The target is a carboxymuconolactone decarboxylase family protein from Actinomycetota.

Target sequence: MEEQESKSAQDELAEARTATGRRRYREVMVSDAPPPLTPYLGQGVVDSVFGELWDRPGLTRRDRRWITLACVGAAAVDVPIEQHVYAALASGDISREEMQEFVLHFAYYAGWPRASALERAYLQAVQRIDVEGSE

Starting antibody Fv, numbered sequentially along each chain: VH: EVQLLESGGGLVQPGGSLRLSCAASGFTVDKSRLSWVRQAPGKGLEWVSTIYPDSEFTYDAESVKGRFTISRDNSKNTLYLQMNSLRAEDTAVYYCAKLAFGGGSKKNNEKNFPWGQGTLVTVSS VL: QSALTQPRSVSGSPGQSVTISCTGTRSDDGDIRYVSWYQQHPGKAPKVIIYDDSNRPSGVPDRFSGSKSGNTASLTISGLQAEDEADYYCSARAGLEALFGGGTKVTVL

Computed backbone of the complex, before any changes:
């Protein structure tokens, strides 16, 4: 009885964390969360990053985007750069003008080659968002 | 001329279902971010749901999440709202609209944010 | 309580100016962004009169002006006319949500 109730309570908390993670992922990334096929995707991305970190008070979503953009830009990995630049613009949290200023600022502090990856992602994101205008 | 025209409203009992349609002309629904907005009698406007141009991403208001589904049929250039598990508080005029979300292209100097005429949904025993 | 606070009503005489305020009530998104204003006459659909804080769509008279400072947006109707008597709603973007104010009835005396 005691073990059964304890396991059920832990299962409910884990399910709530995952539900929060899926909801927050959609809000932050402007796309559906990936299927949790691996511990990296399930425990890491869905449950921890979006179920815990992005759900914390203390910084606005906009504040967290600036930090994240700087981090993924410095890591210079294409997929996270593309995803976070698109999400920042598509959510409306960051304007095109603000993103342009960010890319320029980033170039001075982190270097022009890495900034060019952010610039490319910006141009791709704008084209994607301008579906009406690019038709 | 850009237009939106809603249909499918009516009287339905609590717990029932209804599907609203919104025919678009002058633009394509798969290239536009489109929304449903509702207005209860004598009340203000409330955002319901938005569908994004990248085909499959949608976002719903908390009050309707899990019960309402926004979708589109590109071959008919039509937006839909499937409403399930209807409640009395869902009674409203439902508008389809292209909301002014910001961040648009400068190419669109003549910005249009069309709203349909609305279709009334009444949820009552 | 609405996510955007507007006065319930304002009034003015023909030719005067009225101003409607719209203030955000949610702190988790920072200041309100991408403010739009809607005019709604009785029995009619809403019509956008201001978008992106201060821009007017084609066909909207220049006596309608919008502005924003910090977390408060304002709609000013100058040269008030009888046809301006309507309900006015502010809207702002909060991530993937569109927020609406509770509406303001403008009365022309």
């Amino acid at each position: 009885m005691e073990e059964q109730e304890s396991k059920s309570a832990q299962d409910e908390l884990a399910e709530a964390r995952t539900a929060t993670g899926r909801r927050r992922y959609r809000e932050v990334m402007v796309s559906d969360a990936p299927p949790p096929l691996t511990p990296y995707l399930g425990q890491g991305v869905v449950d921890s990053v979006f179920g815990e970190l992005w759900d914390r008070p203390g910084l606005t979503r906009r504040d967290r985007r600036w930090i994240t953009l700087a981090c993924v830009g410095a890591a210079a990995v294409d997929v996270p750069i593309e995803q976070h630049v698109y999400a920042a613009l598509a959510s409306g949290d960051i304007s095109r003008e603000e993103m342009q200023e960010f890319v320029l600022h980033f170039a001075y502090y982190a270097g022009w080659p890495r900034a060019s990856a952010l610039e490319r992602a910006y141009l791709q994101a704008v084209q994607r968002i301008d579906v009406e205008g690019s038709e | 001329e850009v237009q939106l025209l809603e249909s499918g409203g009516g009287l339905v009992q609590p717990g029932g279902s209804l599907r609203l349609s919104c025919a678009a002309s002058g633009f394509t629904v798969d290239k536009s971010r489109l929304s449903w907005v509702r207005q209860a009698p004598g009340k203000g406007l409330e955002w319901v749901s938005t569908i994004y141009p990248d085909s499959e991403f949608t976002y719903d208001a908390e009050s309707v999440k899990g019960r309402f589904t926004i979708s589109r049929d590109n071959s008919k250039n039509t937006l839909y709202l499937q409403m399930n598990s209807l409640r009395a508080e869902d009674t409203a005029v439902y508008y389809c609209a292209k909301l002014a979300f910001g961040g648009g292209s400068k190419k669109n100097n003549e910005k249009n944010f069309p709203w349909g005429q609305g279709t009334l949904v009444t949820v009552s025993s | 309580q609405s996510a955007l606070t507007q006065p319930r009503s304002v009034s003015g005489s023909p030719g005067q100016s009225v101003t409607i305020s719209c203030t955000g009530t949610r702190s988790d998104d920072g200041d309100i962004r991408y403010v739009s204003w809607y005019q709604q006459h009785p029995g009619k659909a809403p019509k956008v009169i201001i978008y992106d804080d201060s821009n007017r769509p084609s066909g909207v008279p220049d006596r309608f002006s919008g502005s924003k400072s910090g977390n408060t947006a304002s709609l000013t109707i100058s040269g008030l006319q009888a046809e301006d008597e309507a309900d006015y709603y502010c809207s702002a973007r909060a991530g993937l949500e569109a927020l609406f104010g509770g509406g303001t009835k403008v009365t022309v005396l």

All structures and binding changes here come from a computational model's assessment of predicted interfaces, and none is measured.

## Trial 1: Three loops

Heavy Phe57Leu trims a ring lying against target Arg26, Val30 and Ser31. Heavy Lys98His replaces the salt-bridge partner of target Glu132, and light Arg93Glu reverses the charge of a residue hydrogen-bonded to the target backbone at Ala90 and Ser91.

The predicted loss is large, and the variant has no reliable pose. Glutamate cannot donate hydrogen bonds as arginine does, but any of the three edits could be responsible.

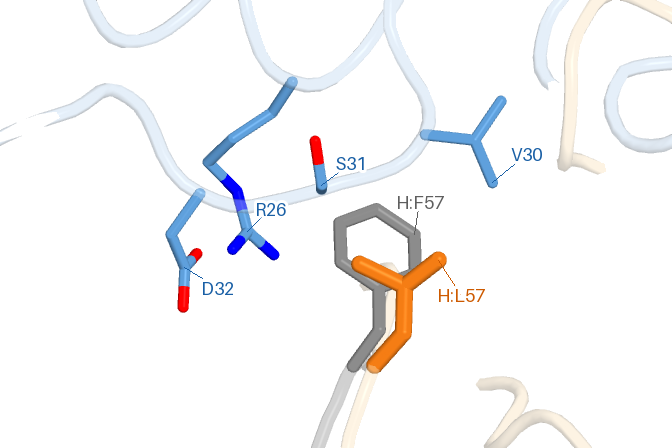
Heavy Phe57Leu is overlaid on the earlier pose, with the old side chain gray, the new one orange, and target Arg26, Val30 and Ser31 blue. Here and below, any dashes link polar atoms that lie close in one sampled model; the text goes by what most predictions agree on, which may be fewer bonds.

## Trial 2: Polar groups

Heavy Tyr59Met removes a ring that contacts and hydrogen-bonds to target Glu27. Heavy Lys98Leu takes away the charge facing target Glu132, and light Tyr34Phe drops a hydroxyl beside target Gly92.

This is expected to be a much weaker binder. It cannot be placed with confidence, so blaming the lost polar interactions is only an inference.

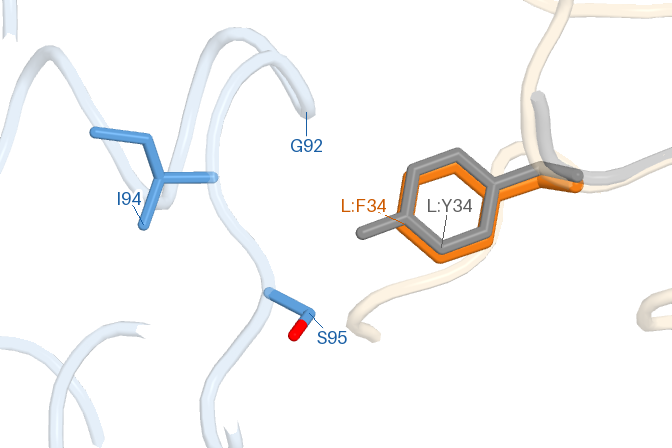
Light Tyr34Phe is laid onto the earlier pose beside target Gly92, Ile94 and Ser95.

## Trial 3: Heavy position 98

Heavy Lys98Asn, alone, puts a short neutral amide in place of the CDR-H3 lysine paired with target Glu132.

The edit is expected to hurt. Asparagine finds no lasting partner, and a new contact between light Leu96 and target Ser91 does not compensate. In this pose, lysine's reach and charge probably both matter.

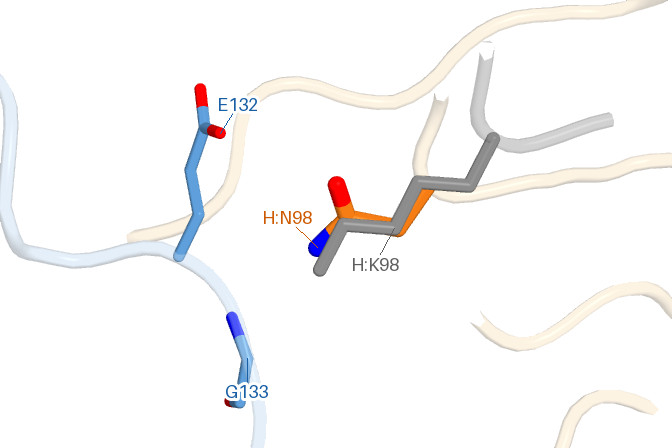
Heavy Lys98Asn is shown with target Glu132 and Gly133.

## Trial 4: Two tyrosines and a glycine

Heavy Tyr59His changes the ring bonded to target Glu27, and light Tyr34Gly deletes the one against target Gly92. Light Gly95Thr adds a side chain where glycine only grazes target Arg61, Ser91 and Asp93.

Predicted binding is about the same, so the incumbent stays. In a shifted pose, heavy His59 hydrogen-bonds to target Arg26, while light Thr95 meets target Glu27 and bonds to Arg61. Light position 34 loses its contact and light Arg33 its bond to target Gly92, so gains and losses may cancel.

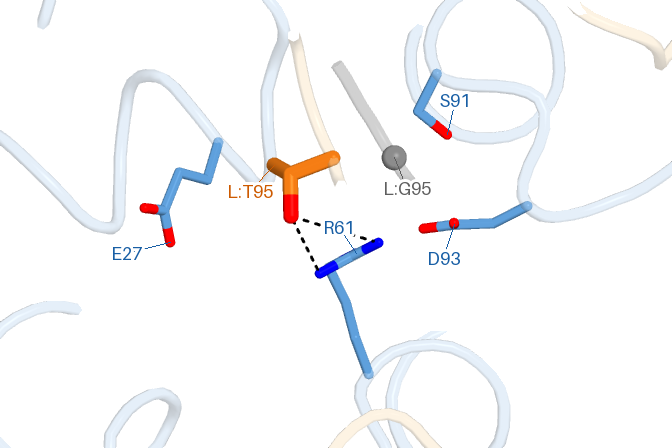
Light Gly95Thr appears among target Glu27, Arg61, Ser91 and Asp93.

## Trial 5: Heavy position 57

Heavy Phe57Lys exchanges the CDR-H2 ring resting on target Arg26, Val30 and Ser31 for a flexible cation.

A large predicted loss follows, with no dependable pose. Lysine probably gives up the flat packing surface while bringing positive charge close to target Arg26.

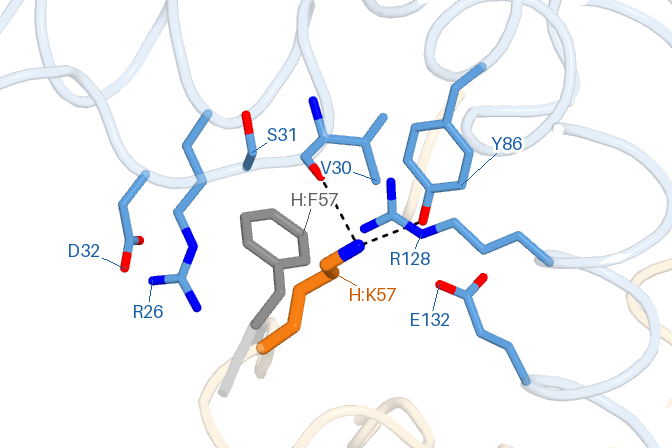
Heavy Phe57Lys is drawn with target residues including Arg26, Val30 and Ser31.

## Trial 6: A leucine and two arginines

Heavy Phe57Leu again replaces the ring on target Arg26, Val30 and Ser31. With it come heavy Gly104Arg, where glycine skims target Arg96 and Asp130, and light Tyr34Arg, where tyrosine meets target Gly92.

The combination is expected to hurt badly, and no convincing complex emerges. The missing ring and the bulky new cations are all plausible causes.

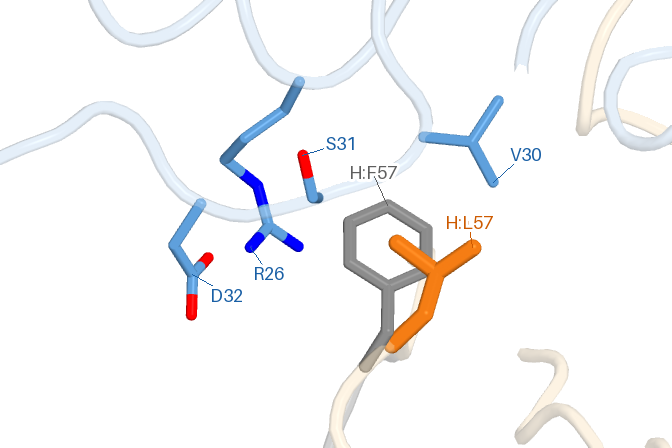
Heavy Phe57Leu is superimposed on the earlier pose near target Arg26, Val30 and Ser31.

## Trial 7: Small side chains

Heavy Asp54Ser removes a salt bridge to target Arg128, and heavy Ser105Gly removes a side chain touching target Asp130. Light Gly95Ala adds a methyl at the fringe of target Arg61, Ser91 and Asp93.

Little change is predicted, and the edits are not kept. The binder shifts, letting heavy Gly105 form main-chain hydrogen bonds with target Leu89 and Arg96, and light Ala95 touch target Glu27. Heavy Lys31 and Tyr59 lose their contacts, suggesting an even trade.

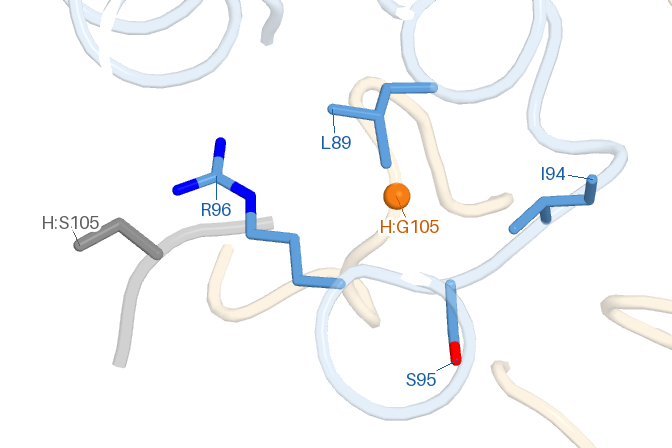
Heavy Ser105Gly is shown near target Leu89 and Arg96, with the old binder laid onto the new pose.

## Trial 8: Threonine in CDR-L3

Light Leu96Thr shortens the side chain that sits against target Glu27 and Val30.

The variant is expected to be a far weaker binder, and its placement is uncertain. A small, polar, beta-branched residue probably cannot fill the space that leucine covers.

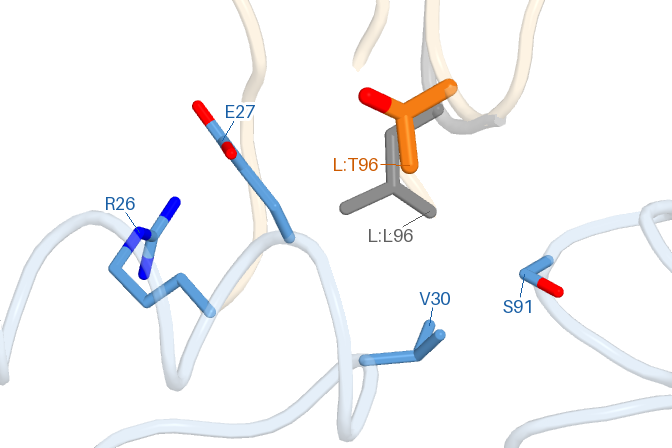
Light Leu96Thr appears with target Arg26, Glu27, Val30 and Ser91.

## Trial 9: Nonpolar replacements

Heavy Lys31Leu alters a contact with target Val131, and heavy Tyr59Pro removes the ring bonded to target Glu27. Light Arg33Val replaces a residue that lies near target Arg62, pairs with Glu98 and bonds to the Gly92 backbone.

Together they bring a large predicted loss. Proline may distort the end of CDR-H2, but there is no trustworthy pose to settle the cause.

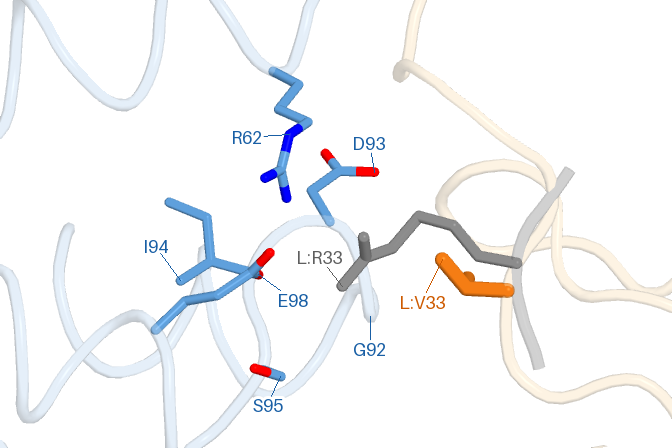
Light Arg33Val is overlaid on the earlier pose beside target Arg62, Gly92 and Glu98.

## Trial 10: The heavy-chain rim

Heavy Asp30Gly changes a residue brushing target Val131, and heavy Tyr52Arg one brushing target Val30 and Ala90. Heavy Glu56Asp shortens an acid with no stable partner.

The prediction is essentially unchanged, leaving the starting design as the incumbent. Heavy Arg52 hydrogen-bonds to target Tyr86 but approaches the like charge of Arg128. That repulsion, with lost packing at target Val131 and Ser91, may offset the bond.

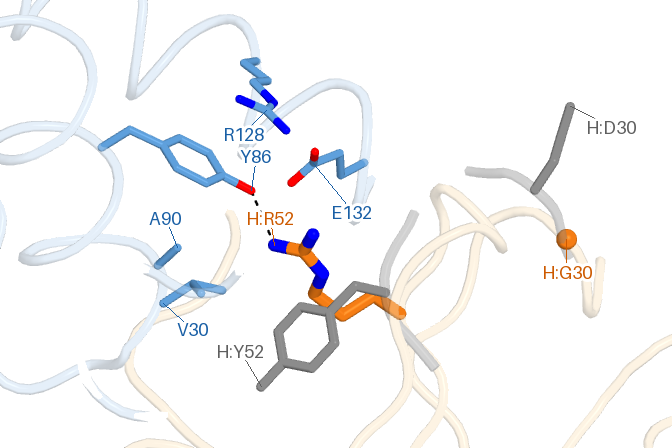
Heavy Tyr52Arg and Asp30Gly are shown with target Val30, Tyr86, Ala90 and Arg128.

## Trial 11: Heavy position 59

Heavy Tyr59Arg puts a positive charge where tyrosine leans on and hydrogen-bonds to target Glu27.

This is expected to hurt greatly, and the model finds no secure pose. A salt bridge might seem available, but target Glu27 shares its helix with Arg23 and Arg26, which may repel another arginine.

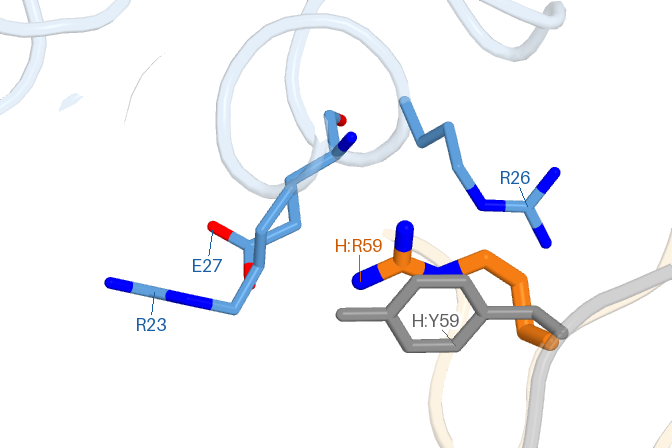
Heavy Tyr59Arg is laid onto the earlier pose by target Arg23, Arg26 and Glu27.

## Trial 12: Tyrosine in CDR-L3

Light Leu96Tyr replaces the leucine against target Glu27 and Val30 with a hydroxyl-bearing ring.

It gives a predicted gain and becomes the incumbent. Light Tyr96 lies against target Glu27, Arg61 and Ser91, hydrogen-bonding to Arg26 and the Glu27 backbone. The pose shifts, so heavy Phe57 leaves target Val30 and Ser31 for Glu27, and light Arg33 adds contacts with target Asp93 and Ser95. Tyrosine seems to suit this polar patch by combining a broad face with a far-reaching hydroxyl.

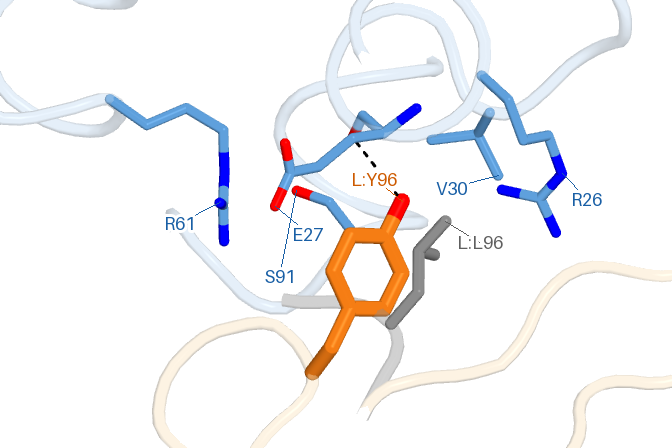
Light Leu96Tyr is drawn among target Arg26, Glu27, Val30, Arg61 and Ser91.

## Trial 13: Two rings and a leucine

Heavy Thr28Tyr enlarges a residue with no regular target contact. Light Arg93Leu removes the arginine bonded to the target Ala90 and Ser91 backbone, and light Gly95Tyr adds a ring where the main chain now bonds to that of target Gly92.

The predicted loss is large, with no well-defined complex. CDR-L3 may lose its backbone bonds or become crowded, though the edits cannot be separated.

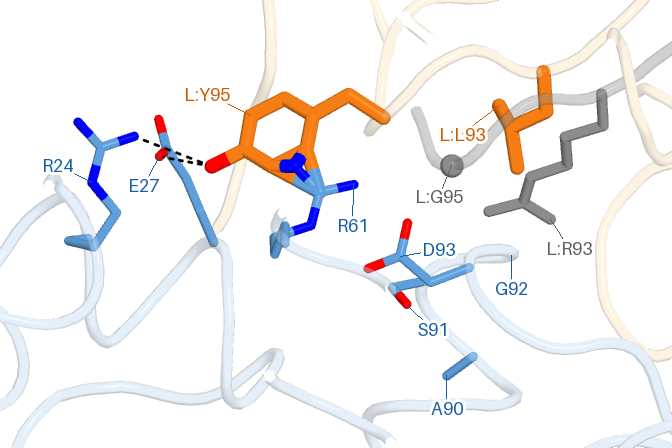
Light Gly95Tyr and Arg93Leu appear with target residues including Ala90, Ser91 and Gly92.

## Trial 14: Aliphatics in CDR-H2

Heavy Phe57Leu removes the ring on target Arg26 and Glu27, and heavy Tyr59Ile the ring bonded to target Glu27. Light Asp28Gly deletes a side chain touching target Thr60.

The result is expected to be a weaker binder. Heavy Leu57 retains only target Arg26, heavy Ile59 has no steady partner, and light Gly28 merely grazes target Thr60 and Arg62. Thinner packing across these sites is the likely reason.

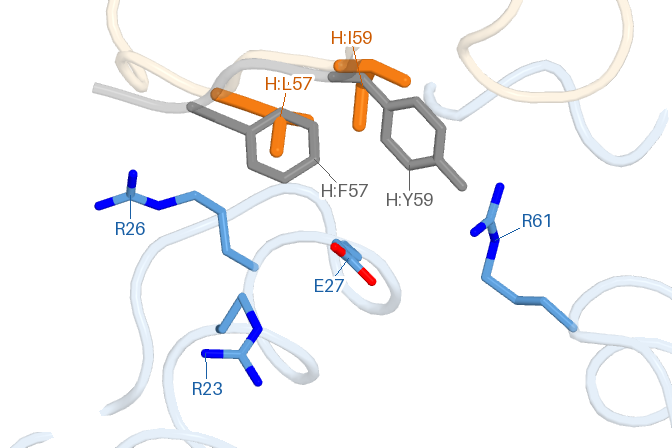
Heavy Phe57Leu and Tyr59Ile are shown with target Arg23, Arg26, Glu27 and Arg61.

## Trial 15: CDR-H2 and CDR-H3

Heavy Pro53Arg, Glu56Asp and Phe101Leu all change residues that lack a persistent target contact in the incumbent.

The set is expected to help and is carried forward. Heavy Arg53 hydrogen-bonds to the target Ser134 backbone and, through its own main chain, to Glu135. Heavy Tyr52 and Asp54 also reach target Glu135, although the aspartate brings like charges together, and bonds to target Arg96 and Ala90 are lost. Engaging the target's C-terminal tail may explain the gain. Heavy Asp56 and Leu101 still lack contacts but could contribute indirectly.

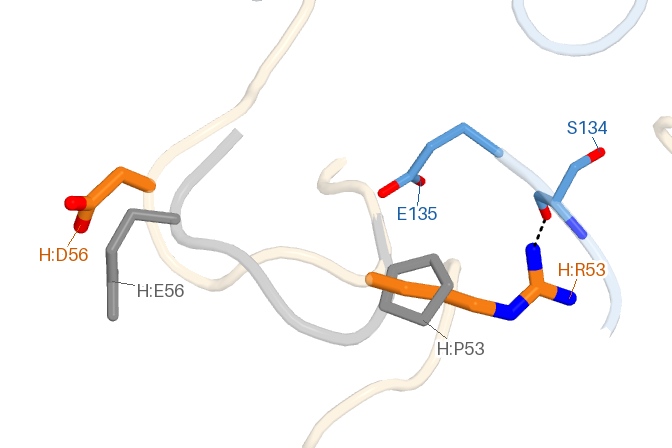
Heavy Pro53Arg and Glu56Asp are drawn with target Ser134 and Glu135.

## Trial 16: Two arginines and a glycine

Heavy Arg53Lys changes the residue bonded to target Ser134 and Glu135, and heavy Gly103Ala adds a methyl where the main chain bonds to target Ser134. Light Arg33Leu replaces an arginine that salt-bridges target Glu98, bonds to the Gly92 and Asp93 backbone, touches Ser95 and lies close to Arg62.

This is expected to be a stronger binder, and it takes over as the incumbent. Heavy Lys53 and Ala103 keep the bonds to target Ser134, which heavy Arg33 now joins, and heavy Ser55 bonds to target Arg26. Light Leu33 rests on target Gly92 and Ser95, while light Arg26 picks up the Gly92 backbone. These contacts and reduced repulsion from target Arg62 may outweigh the lost salt bridges to target Glu98 and Asp130, but no single edit can take the credit.

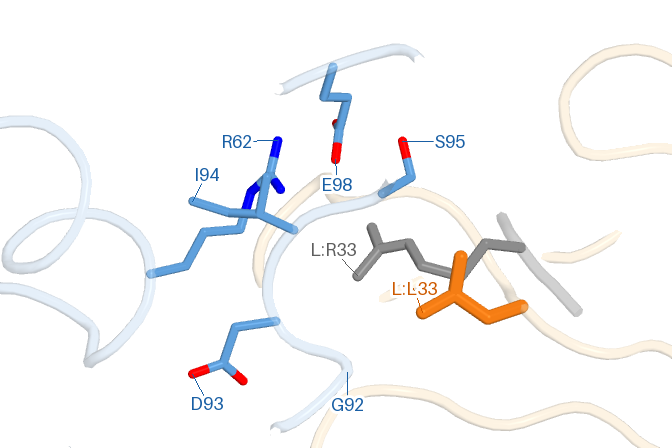
Light Arg33Leu appears beside target Arg62, Gly92, Ser95 and Glu98.

## Trial 17: Histidine in CDR-L3

Light Tyr96His shrinks the ring that contacts target Glu27, Arg61 and Ser91 and bonds to the Glu27 backbone.

A large loss is predicted, without a credible pose, so the tyrosine stays. Histidine is shorter than tyrosine and more polar than either tyrosine or leucine, which suggests that aromaticity alone is insufficient here.

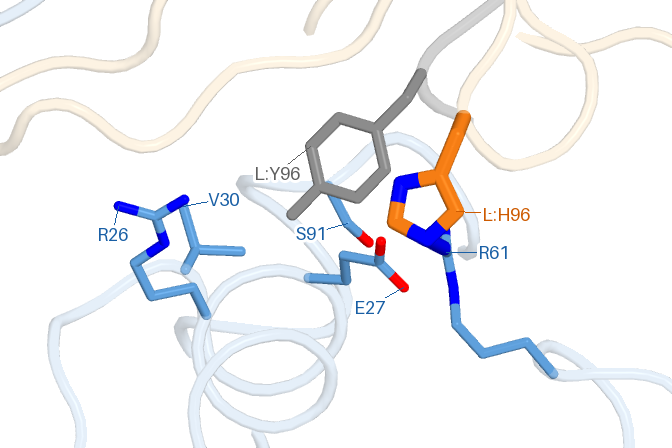
Light Tyr96His is shown among target Arg26, Glu27, Val30, Arg61 and Ser91.

## The resulting design

The best design comes from trial 16. It carries heavy Pro53Lys, Glu56Asp, Phe101Leu and Gly103Ala with light Arg33Leu and Leu96Tyr. Its interface is confidently modelled, and it is expected to be a much stronger binder than the start.

Final sequence: VH: EVQLLESGGGLVQPGGSLRLSCAASGFTVDKSRLSWVRQAPGKGLEWVSTIYKDSDFTYDAESVKGRFTISRDNSKNTLYLQMNSLRAEDTAVYYCAKLALGAGSKKNNEKNFPWGQGTLVTVSS VL: QSALTQPRSVSGSPGQSVTISCTGTRSDDGDILYVSWYQQHPGKAPKVIIYDDSNRPSGVPDRFSGSKSGNTASLTISGLQAEDEADYYCSARAGYEALFGGGTKVTVL

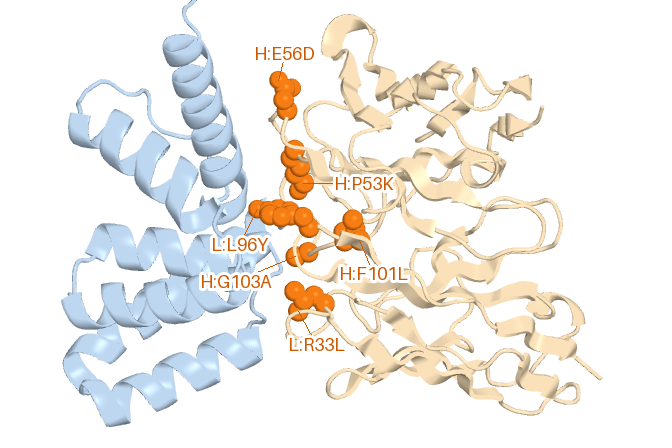
The whole final complex shows the target in pale blue, the binder in pale orange, and side chains that differ from the start as orange spheres.

## What the target wants

The predictions favor aromatic packing against the target helix bearing Arg26 and Glu27. The clearest evidence is at light position 96, where tyrosine is preferred to leucine, and threonine and histidine are both costly. Heavy position 57 favors phenylalanine over lysine, and every combination containing leucine there is also a predicted loss.

They also favor hydrogen bonds to exposed target backbone. Light Arg93, Gly95 and Arg26 hold the target stretch from Ala90 to Gly92, with uncharged light Leu33 alongside. Heavy Arg33, Lys53 and the CDR-H3 main chain hold the target's tail between Val131 and Glu135. These preferences rest on modelled contacts and combined edits, so they are less certain.

The predictions argue against positive charge at heavy positions 57 and 59, near the target's arginines, and against smaller polar residues at light position 96. They also support keeping heavy Lys98 and Tyr59, although neither makes a steady contact in the final pose.